# Designing a nanobody against a NUDIX hydrolase

The target is a NUDIX hydrolase from Alphaproteobacteria: MTVPSNPAQPAERRQVAALPWRRGPEGIEILLVTSRETRRWVTPKGGRMAGRTDAESAAQEALEEAGIEGVIGETPVGAFRYLKVLKRRAPRWCVVALHALEVRIEHETWREQAERERAWVSREEAVRRVDEPDLKILIAAFEG

The starting nanobody, numbered sequentially along its chain: EVQLVESGGGLVQAGGSLRLSCVASGIIIRNRVMAWYRQPPGNERDWVATIYRRRTNYADSVKGRFTVSRDNAKNTLYLQMNSLEPEDTATYYCWDGEAEIWGQGTLVTVSS

Predicted structure:
């Protein structure tokens, strides 16, 4: 039986994210952070910032959410979408452009430190921890 | 093939309670964004409740009266509806956000 289509928002919310990575002794490692409300493992992400490119916005989100800086790729490695859960409204699709960030600096204190955990994990473990199918594909394919 | 099958609808008097079930097949519902919607007669489909991991969220019109939950072992989503009123009359649909699929719906009629 066919039902009416999903009441998704007419204009999907656009976001940017950093995929923070480093070369560890056993291969590529990915840095993940927990989301504030659901405590799920995610890449640092947020809205596009006025006066910044998407890559600059993604780098800024990584600094604020994960306390990291490095070399950010200008061209996204891809995009993924996720359902944002809202307190008093239906969930909404967000489309997130993912920019690789080669991490050079990890700060000991940062803006959202009290609200988020961060963890370096293997690429395979990062695939297991994130929820979004498209993000799993992007991480699994990432080679640095 | 992914399917969602709702059950538990029926006729109930105002003030009563009813529990809806949504059995999923073809997917494992653990850790997925799932929701209940309802379509009152002659109206558009309205959001009722969302569950994701341990978080639940409700439309203001049902908060405090309805509870969404899931049993991962049975791969089943539930909607417990208490203190039902005639304006709760609707076809209730289970929705899986990631697959973007709906169940067939189960009719709830609340009589005064």
């Amino acid at each position: 039986m066919t039902v009416p289509s999903n009441p998704a928002q007419p204009a999907e919310r656009r976001q940017v994210a950093a995929l923070p990575w480093r070369r560890g002794p056993e291969g590529i490692e990915i840095l993940l952070v927990t989301s504030r409300e659901t405590r799920r493992w995610v890449t640092p992400k947020g809205g596009r910032m006025a006066g910044r490119t998407d890559a600059e916005s993604a780098a800024q989100e990584a600094l604020e959410e994960a306390g990291i800086e490095g070399v950010i790729g200008e061209t996204p490695v891809g995009a993924f979408r996720y359902l944002k859960v809202l307190k008093r409204r239906a969930p909404r699709w967000c489309v997130v452009a993912l920019h690789a960030l080669e991490v050079r600096i990890e700060h000991e204190t940062w803006r959202e430190q009290a609200e988020r955990e961060r963890a370096w994990v293997s690429r395979e473990e990062a695939v297991r921890r994130v929820d979004e199918p498209d993000l799993k594909i992007l991480i699994a394919a990432f080679e640095g | 093939e992914v399917q969602l099958v709702e059950s538990g609808g029926g006729l109930v008097q105002a003030g009563g309670s009813l529990r809806l079930s949504c059995v999923a097949s073809g997917i494992i519902i653990r850790n997925r964004v799932m929701a209940w919607y309802r379509q009152p007669p002659g109206n558009e489909r309205d959001w009722v409740a969302t569950i994701y991991r341990r978080r639940t969220n409700y439309a203001d019109s049902v908060k405090g009266r309805f509870t969404v939950s899931r049993d991962n072992a049975k791969n089943t989503l539930y909607l417990q509806m208490n203190s039902l009123e005639p304006e709760d009359t609707a076809t209730y649909y289970c929705w899986d956000g990631e697959a973007e699929i709906w169940g067939q719906g189960t009719l709830v009629t609340v009589s005064s």

Every structure and effect on binding described here is predicted by computer rather than measured.

## Arginine 55 to leucine, glycine 97 to threonine

In the binder's CDR2 loop, Arg55 forms a salt bridge with target Glu37. Gly97, in CDR3, grazes target Leu83 and Trp93.

The mutant ranks far worse than the starting design and has no reliable pose. The lost charge pair could matter, as could a branched side chain replacing flexible glycine.

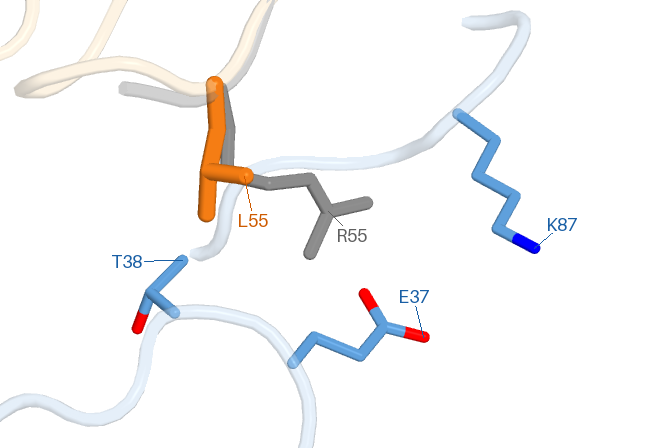
Arginine 55 to leucine, overlaid on the earlier pose near target Glu37, Thr38 and Lys87, with the old side chain gray, the new one orange and target residues blue. Throughout, dashed lines are the polar contacts of just the one model drawn; the discussion ignores those that don't recur across predictions.

## Asparagine 57 to tryptophan, tyrosine 58 to aspartate

Both positions lie in CDR2. Asn57 rests against target Lys87, while Tyr58 only brushes target Lys87 and Arg88.

This pair ranks far worse, and its placement on the target is uncertain. Aspartate might seem suited to those basic neighbors, but tryptophan may be too bulky, or Tyr58's ring may help support the binder's loop.

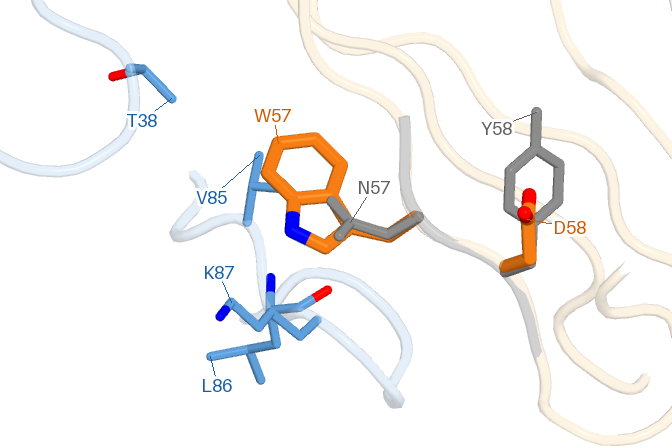
Asparagine 57 to tryptophan and tyrosine 58 to aspartate, overlaid on the earlier pose beside target Val85, Leu86 and Lys87.

## Arginine 53 to glutamate, tryptophan 95 to methionine

Arg53 in CDR2 pairs with target Asp131. Trp95 in CDR3 lies against target Asn6, Leu83 and Pro91.

Again the result ranks far worse, with no dependable pose. Glutamate would probably repel target Asp131, and methionine offers less nonpolar surface than tryptophan. Either could be responsible.

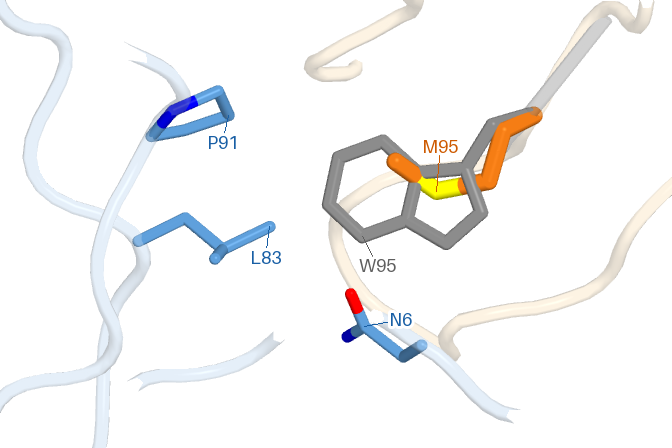
Tryptophan 95 to methionine, overlaid on the earlier pose with target Asn6, Leu83 and Pro91.

## Valine 33 to phenylalanine, arginine 53 to glutamine

Val33 in CDR1 sits on a nonpolar patch formed by target Leu83, Val85 and Pro91. Arg53 supplies the salt bridge to target Asp131.

The mutant ranks far worse and cannot be placed with confidence. Phenylalanine may overfill the space that valine occupies, and neutral glutamine cannot form a salt bridge.

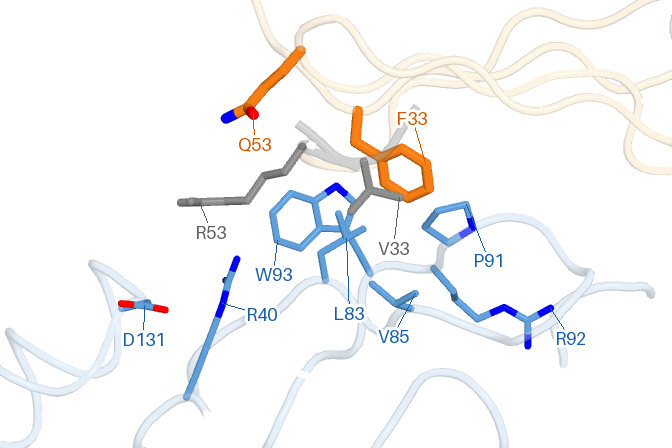
Valine 33 to phenylalanine and arginine 53 to glutamine, with target Leu83, Val85, Pro91 and Asp131.

## Asparagine 57 to threonine, glutamate 98 to tyrosine

Asn57 leans on target Lys87. Glu98 in CDR3 makes only glancing contact with target Leu83, Trp93 and Pro133.

This mutant ranks better, and both mutations are carried forward. Thr57 keeps the Lys87 contact and hydrogen-bonds to the backbone of target Leu86. Tyr98 packs against target Tyr82, Leu83, Trp93, Glu132 and Pro133, and hydrogen-bonds to the Leu83 backbone. Binder Tyr52 also settles against target Asp131.

An aromatic ring plausibly suits the largely nonpolar surface at position 98 better than a carboxylate does, though the gain belongs to the pair.

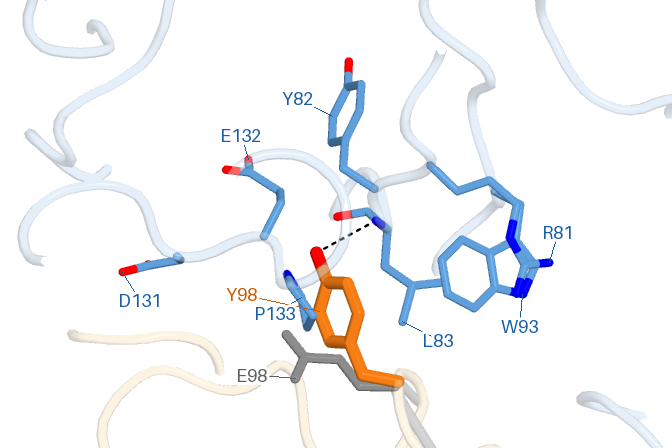
Glutamate 98 to tyrosine among target Tyr82, Leu83, Trp93, Glu132 and Pro133.

## Tryptophan 95 to aspartate, tyrosine 98 to valine

In the best design so far, Trp95 covers target Leu83 and Pro91, and Tyr98 spans the surface from target Tyr82 to Pro133.

Replacing both rings ranks far worse and leaves no convincing pose. Aspartate would put a charge against nonpolar residues, while valine probably lacks tyrosine's reach.

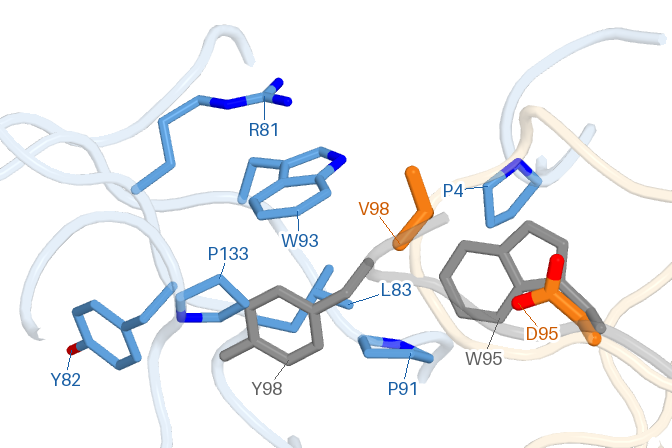
Tryptophan 95 to aspartate and tyrosine 98 to valine, overlaid on the earlier pose with target Leu83, Pro91, Trp93 and Pro133.

## Arginine 54 to alanine, tyrosine 98 to tryptophan

Arg54 in CDR2 skims target Glu37, Thr38 and Arg39. Tyr98 combines broad packing with its hydrogen bond to target Leu83.

The ranking is essentially unchanged, and neither mutation is kept. Ala54 makes no steady contact. Trp98 loses the hydrogen bond but packs against target Arg81, Tyr82, Trp93 and Pro133. This suggests that Arg54 contributes little and that another large ring can serve at 98.

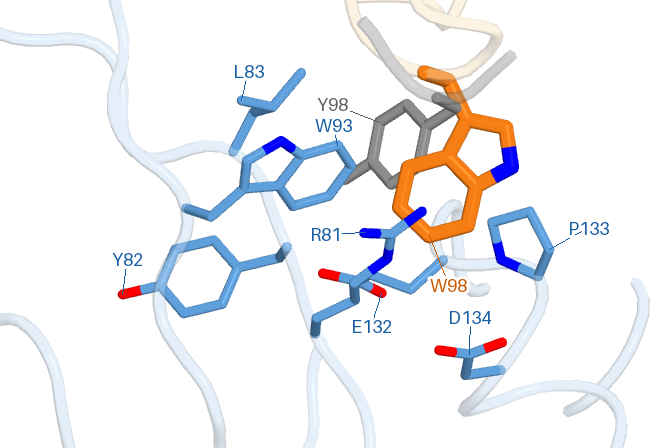
Tyrosine 98 to tryptophan beside target Arg81, Tyr82, Trp93 and Pro133.

## Arginine 55 to tyrosine, glutamate 100 to tryptophan

Arg55 now pairs with target Glu37, touches Thr38 and Val85, and hydrogen-bonds to the Val85 backbone. Glu100 in CDR3 forms a salt bridge with target Arg81 and rests on Trp93.

These mutations rank far worse. Tyr55 still packs on target Thr38 and Val85, and Trp100 on Trp93, but both salt bridges and the Val85 hydrogen bond disappear. Binder Tyr52 and Arg53 lose interactions with target Arg40, and Thr57 shifts its hydrogen bond from target Leu86 to Arg88. The new rings apparently unsettle the polar network without making up for it.

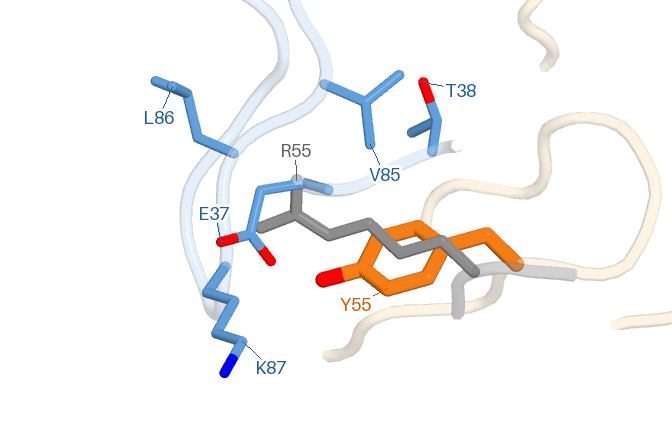
Arginine 55 to tyrosine near target Glu37, Thr38 and Val85.

## Tyrosine 52 to lysine, arginine 55 to threonine

Tyr52 in CDR2 packs against target Thr38, Arg40, Val85 and Asp131, hydrogen-bonding to Arg40 and Asp131. Arg55 reaches target Glu37, Thr38 and Val85.

The mutant ranks worse. Lys52 retains only the Val85 contact, Thr55 has no steady partner, and binder Arg53 now sits close to the like charge of target Arg40. Lost packing and hydrogen bonds probably combine with this repulsion.

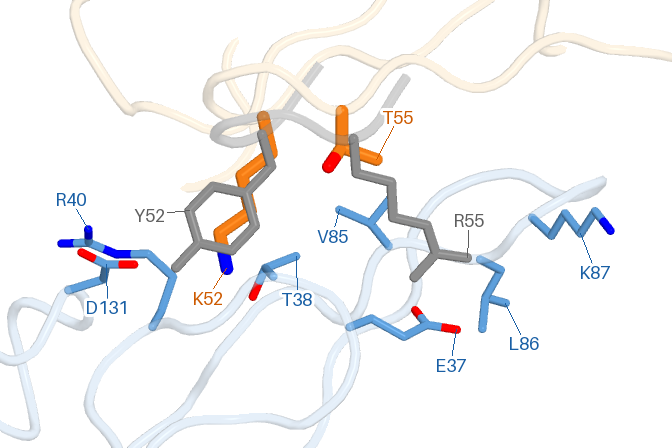
Tyrosine 52 to lysine and arginine 55 to threonine, with target Glu37, Thr38, Arg40, Val85 and Asp131.

## Asparagine 31 to arginine, threonine 57 to asparagine

Asn31 in CDR1 touches target Asp131. Thr57, here returning to its starting identity, hydrogen-bonds to target Leu86 and packs on Lys87.

The pair ranks better and becomes the best design so far. Arg31 forms a salt bridge with target Asp131 and hydrogen-bonds to the backbone of Arg128, Arg129 and Val130, although it also approaches the positive Lys136. Asn57 packs on target Leu86 and Lys87 without the hydrogen bond, and binder Arg55 lets go of target Val85.

Arginine is the likelier source of the gain, since its long side chain can donate hydrogen bonds to several carbonyls at the end of a target helix.

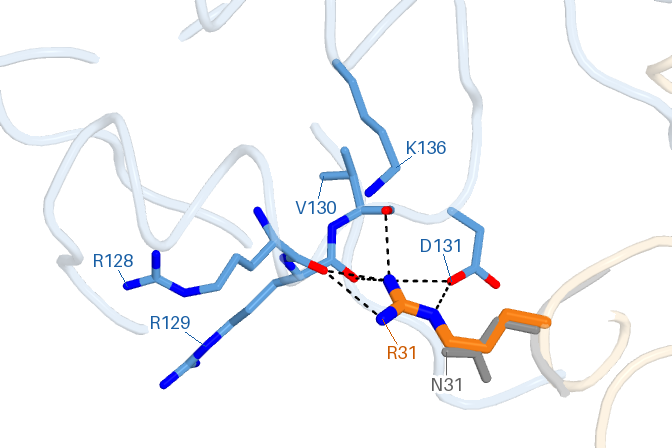
Asparagine 31 to arginine beside target Arg128, Arg129, Val130, Asp131 and Lys136.

## Valine 33 to isoleucine, asparagine 57 to serine

Val33 contacts target Leu83, Val85 and Pro91, and Asn57 contacts target Leu86 and Lys87.

Modest as these changes look, the mutant ranks far worse and has no trustworthy pose. Both larger replacements for Val33 have come with this result, hinting at a tight fit, though serine may also be too short at 57.

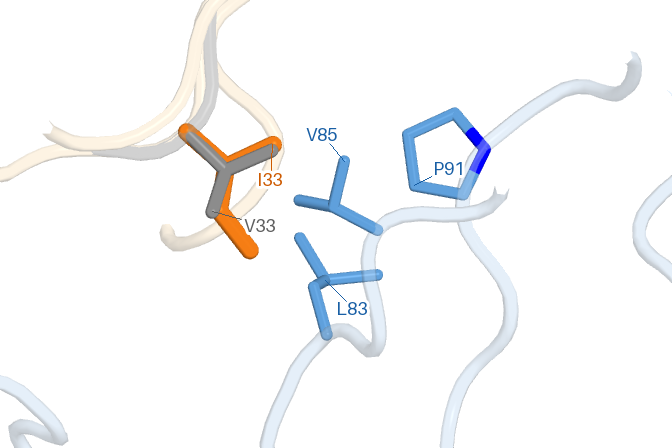
Valine 33 to isoleucine, overlaid on the earlier pose with target Leu83, Val85 and Pro91.

## Asparagine 57 to valine, glutamate 100 to methionine

Asn57 lies along target Leu86 and Lys87, while Glu100 pairs with target Arg81 and touches Trp93.

The design ranks far worse, and it docks differently. Met100 packs on target Ala79, Phe80, Arg81 and Val95, and Val57 ends up grazing target Ala140 and Ala141. Losing polar side chains at both positions may remove cues that orient the binder.

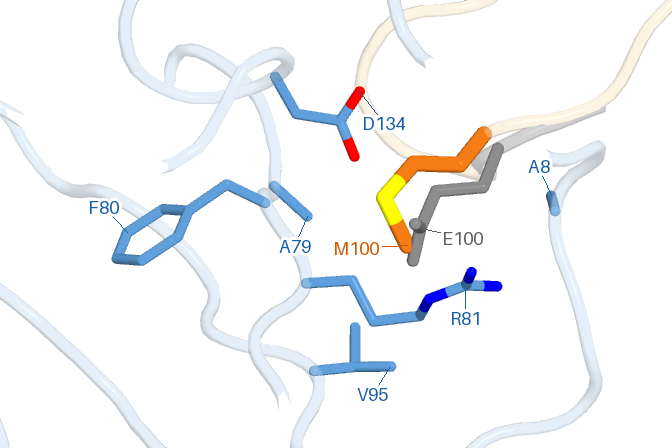
Glutamate 100 to methionine near target Ala79, Phe80, Arg81 and Val95, with the old binder overlaid on the new pose.

## Tyrosine 52 to leucine, tyrosine 98 to tryptophan

Tyr52 hydrogen-bonds to target Arg40 and Asp131 amid close packing. Tyr98 rests on target Tyr82, Leu83, Trp93 and Pro133 and bonds to the Leu83 backbone.

This combination ranks far worse. Leu52 still touches target Thr38, Arg40 and Val85 but makes neither hydrogen bond. Trp98 contacts target Arg81, Trp93 and Pro133, without the backbone bond. Because tryptophan at 98 was tolerated earlier, suspicion falls mainly on the loss of Tyr52.

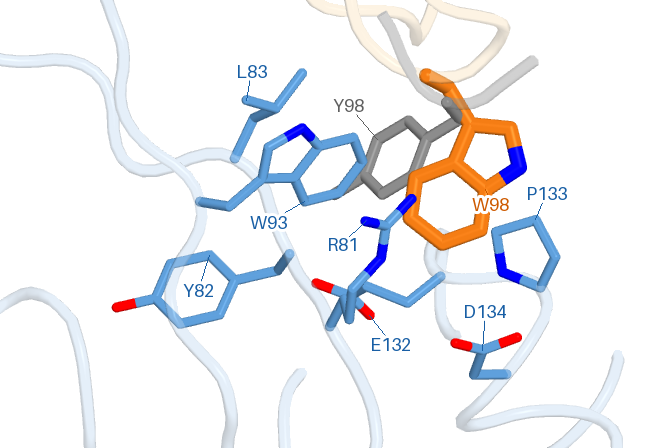
Tyrosine 98 to tryptophan with target Arg81, Trp93 and Pro133.

## Threonine 50 to phenylalanine, arginine 53 to glutamate

Thr50 in CDR2 fits against target Val85 and Pro91. Arg53 lies on target Arg40 and pairs with Asp131.

The mutant ranks far worse, and no clear pose emerges. Phenylalanine may crowd the nonpolar patch, while glutamate again sets one acid against another.

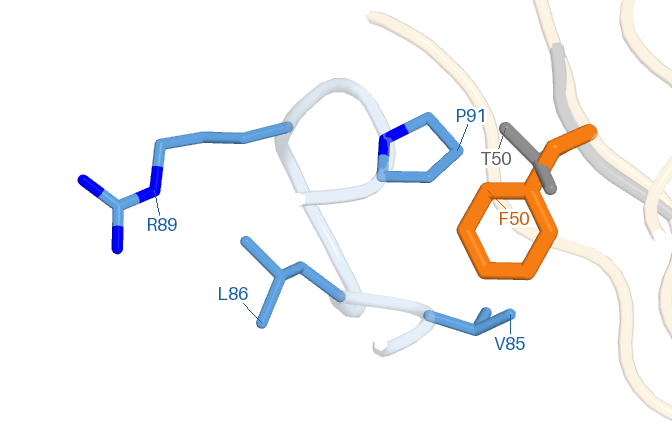
Threonine 50 to phenylalanine, overlaid on the earlier pose near target Val85 and Pro91.

## Arginine 55 to leucine, tyrosine 58 to histidine

In the best design so far, Arg55 merely packs on target Thr38, with no salt bridge to Glu37. Tyr58 lightly touches target Lys87 and Arg88.

This mutant ranks better, and both mutations are kept. Leu55 packs on target Glu37 and Thr38, while His58 remains peripheral. Binder Asn57 trades its packing on target Leu86 for a hydrogen bond to that residue's backbone.

These small shifts do not fully explain the gain. Leucine 55 also appeared in the first mutant, which ranked far worse. The difference may lie in its partner then, Thr97, or in the salt bridge that arginine was still making.

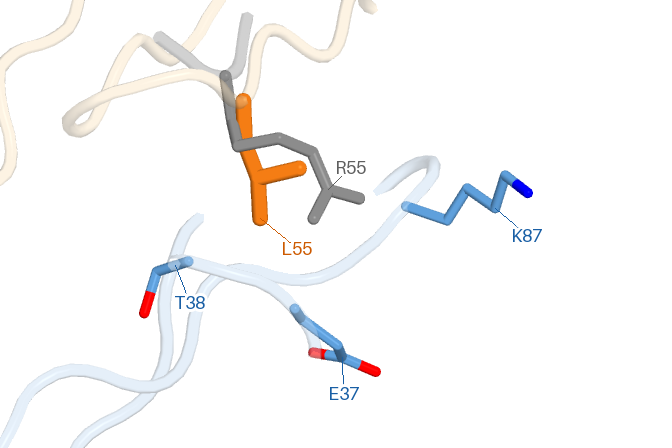
Arginine 55 to leucine beside target Glu37, Thr38 and Lys87.

## Arginine 53 to asparagine, tyrosine 98 to glutamine

Arg53 engages target Arg40 and Asp131, and Tyr98 covers target Tyr82, Leu83, Trp93 and Pro133.

With both replaced, the design ranks far worse. Asn53 only brushes target Thr38 and Arg40, Gln98 retains just Pro133, and binder Tyr52 no longer packs on target Asp131. The amides apparently replace neither the charge nor the ring.

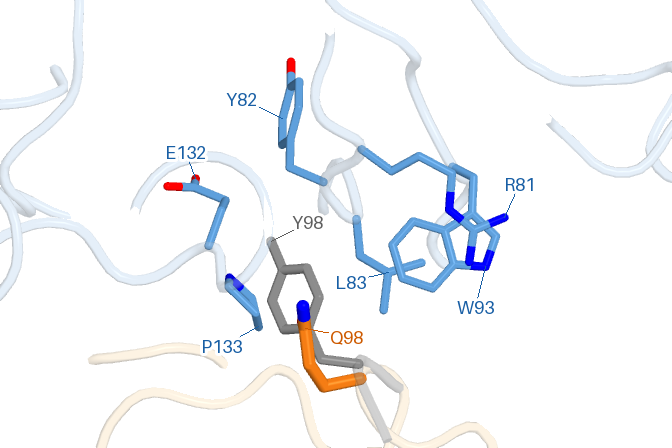
Tyrosine 98 to glutamine among target Tyr82, Leu83, Trp93 and Pro133.

## The best design

The best design overall carries asparagine 31 to arginine, arginine 55 to leucine, tyrosine 58 to histidine and glutamate 98 to tyrosine. It ranks far better than the start, with a confidently predicted interface.

Its sequence is: EVQLVESGGGLVQAGGSLRLSCVASGIIIRRRVMAWYRQPPGNERDWVATIYRRLTNHADSVKGRFTVSRDNAKNTLYLQMNSLEPEDTATYYCWDGYAEIWGQGTLVTVSS

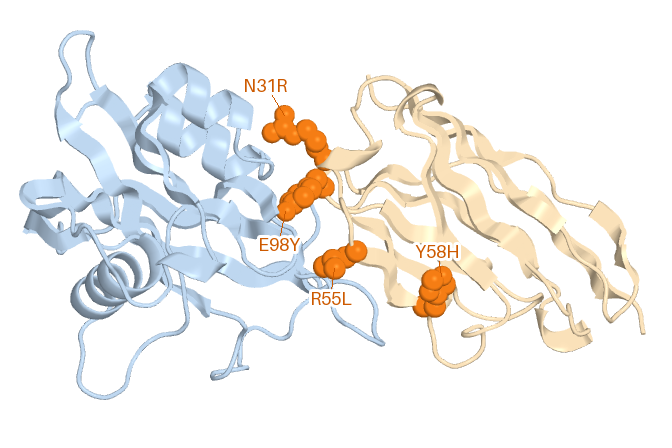
The final complex, with the target pale blue, the binder pale orange and side chains that differ from the start as orange spheres.

## What this target wants from a binder

Because mutations came in pairs, each preference is an inference. Around target Asp131, the predictions favor positive charge and hydrogen-bond donors: binder Arg31, Arg53 and Tyr52, whose hydroxyl also engages target Arg40. Every mutant replacing Tyr52 or Arg53 ranks worse.

On target Leu83, Val85 and Pro91, they favor compact binder residues, Val33 and Thr50, beside the broad Trp95. The neighboring surface of target Tyr82, Trp93 and Pro133 suits a large aromatic at binder position 98, with tyrosine adding a backbone hydrogen bond.

Along target Leu86 and Lys87, asparagine or threonine fits binder position 57. The final model also has framework Trp47 against target Arg88, Arg89 and Ala90, and binder Asp60 paired with Arg88, though neither was varied. Binder positions 54, 55 and 58 appear more adaptable, depending on context.

The predictions argue against enlarging binder positions 33 or 50, removing the positive charge at 53, giving up the rings at 52, 95 or 98, or replacing Glu100 with a hydrophobic side chain.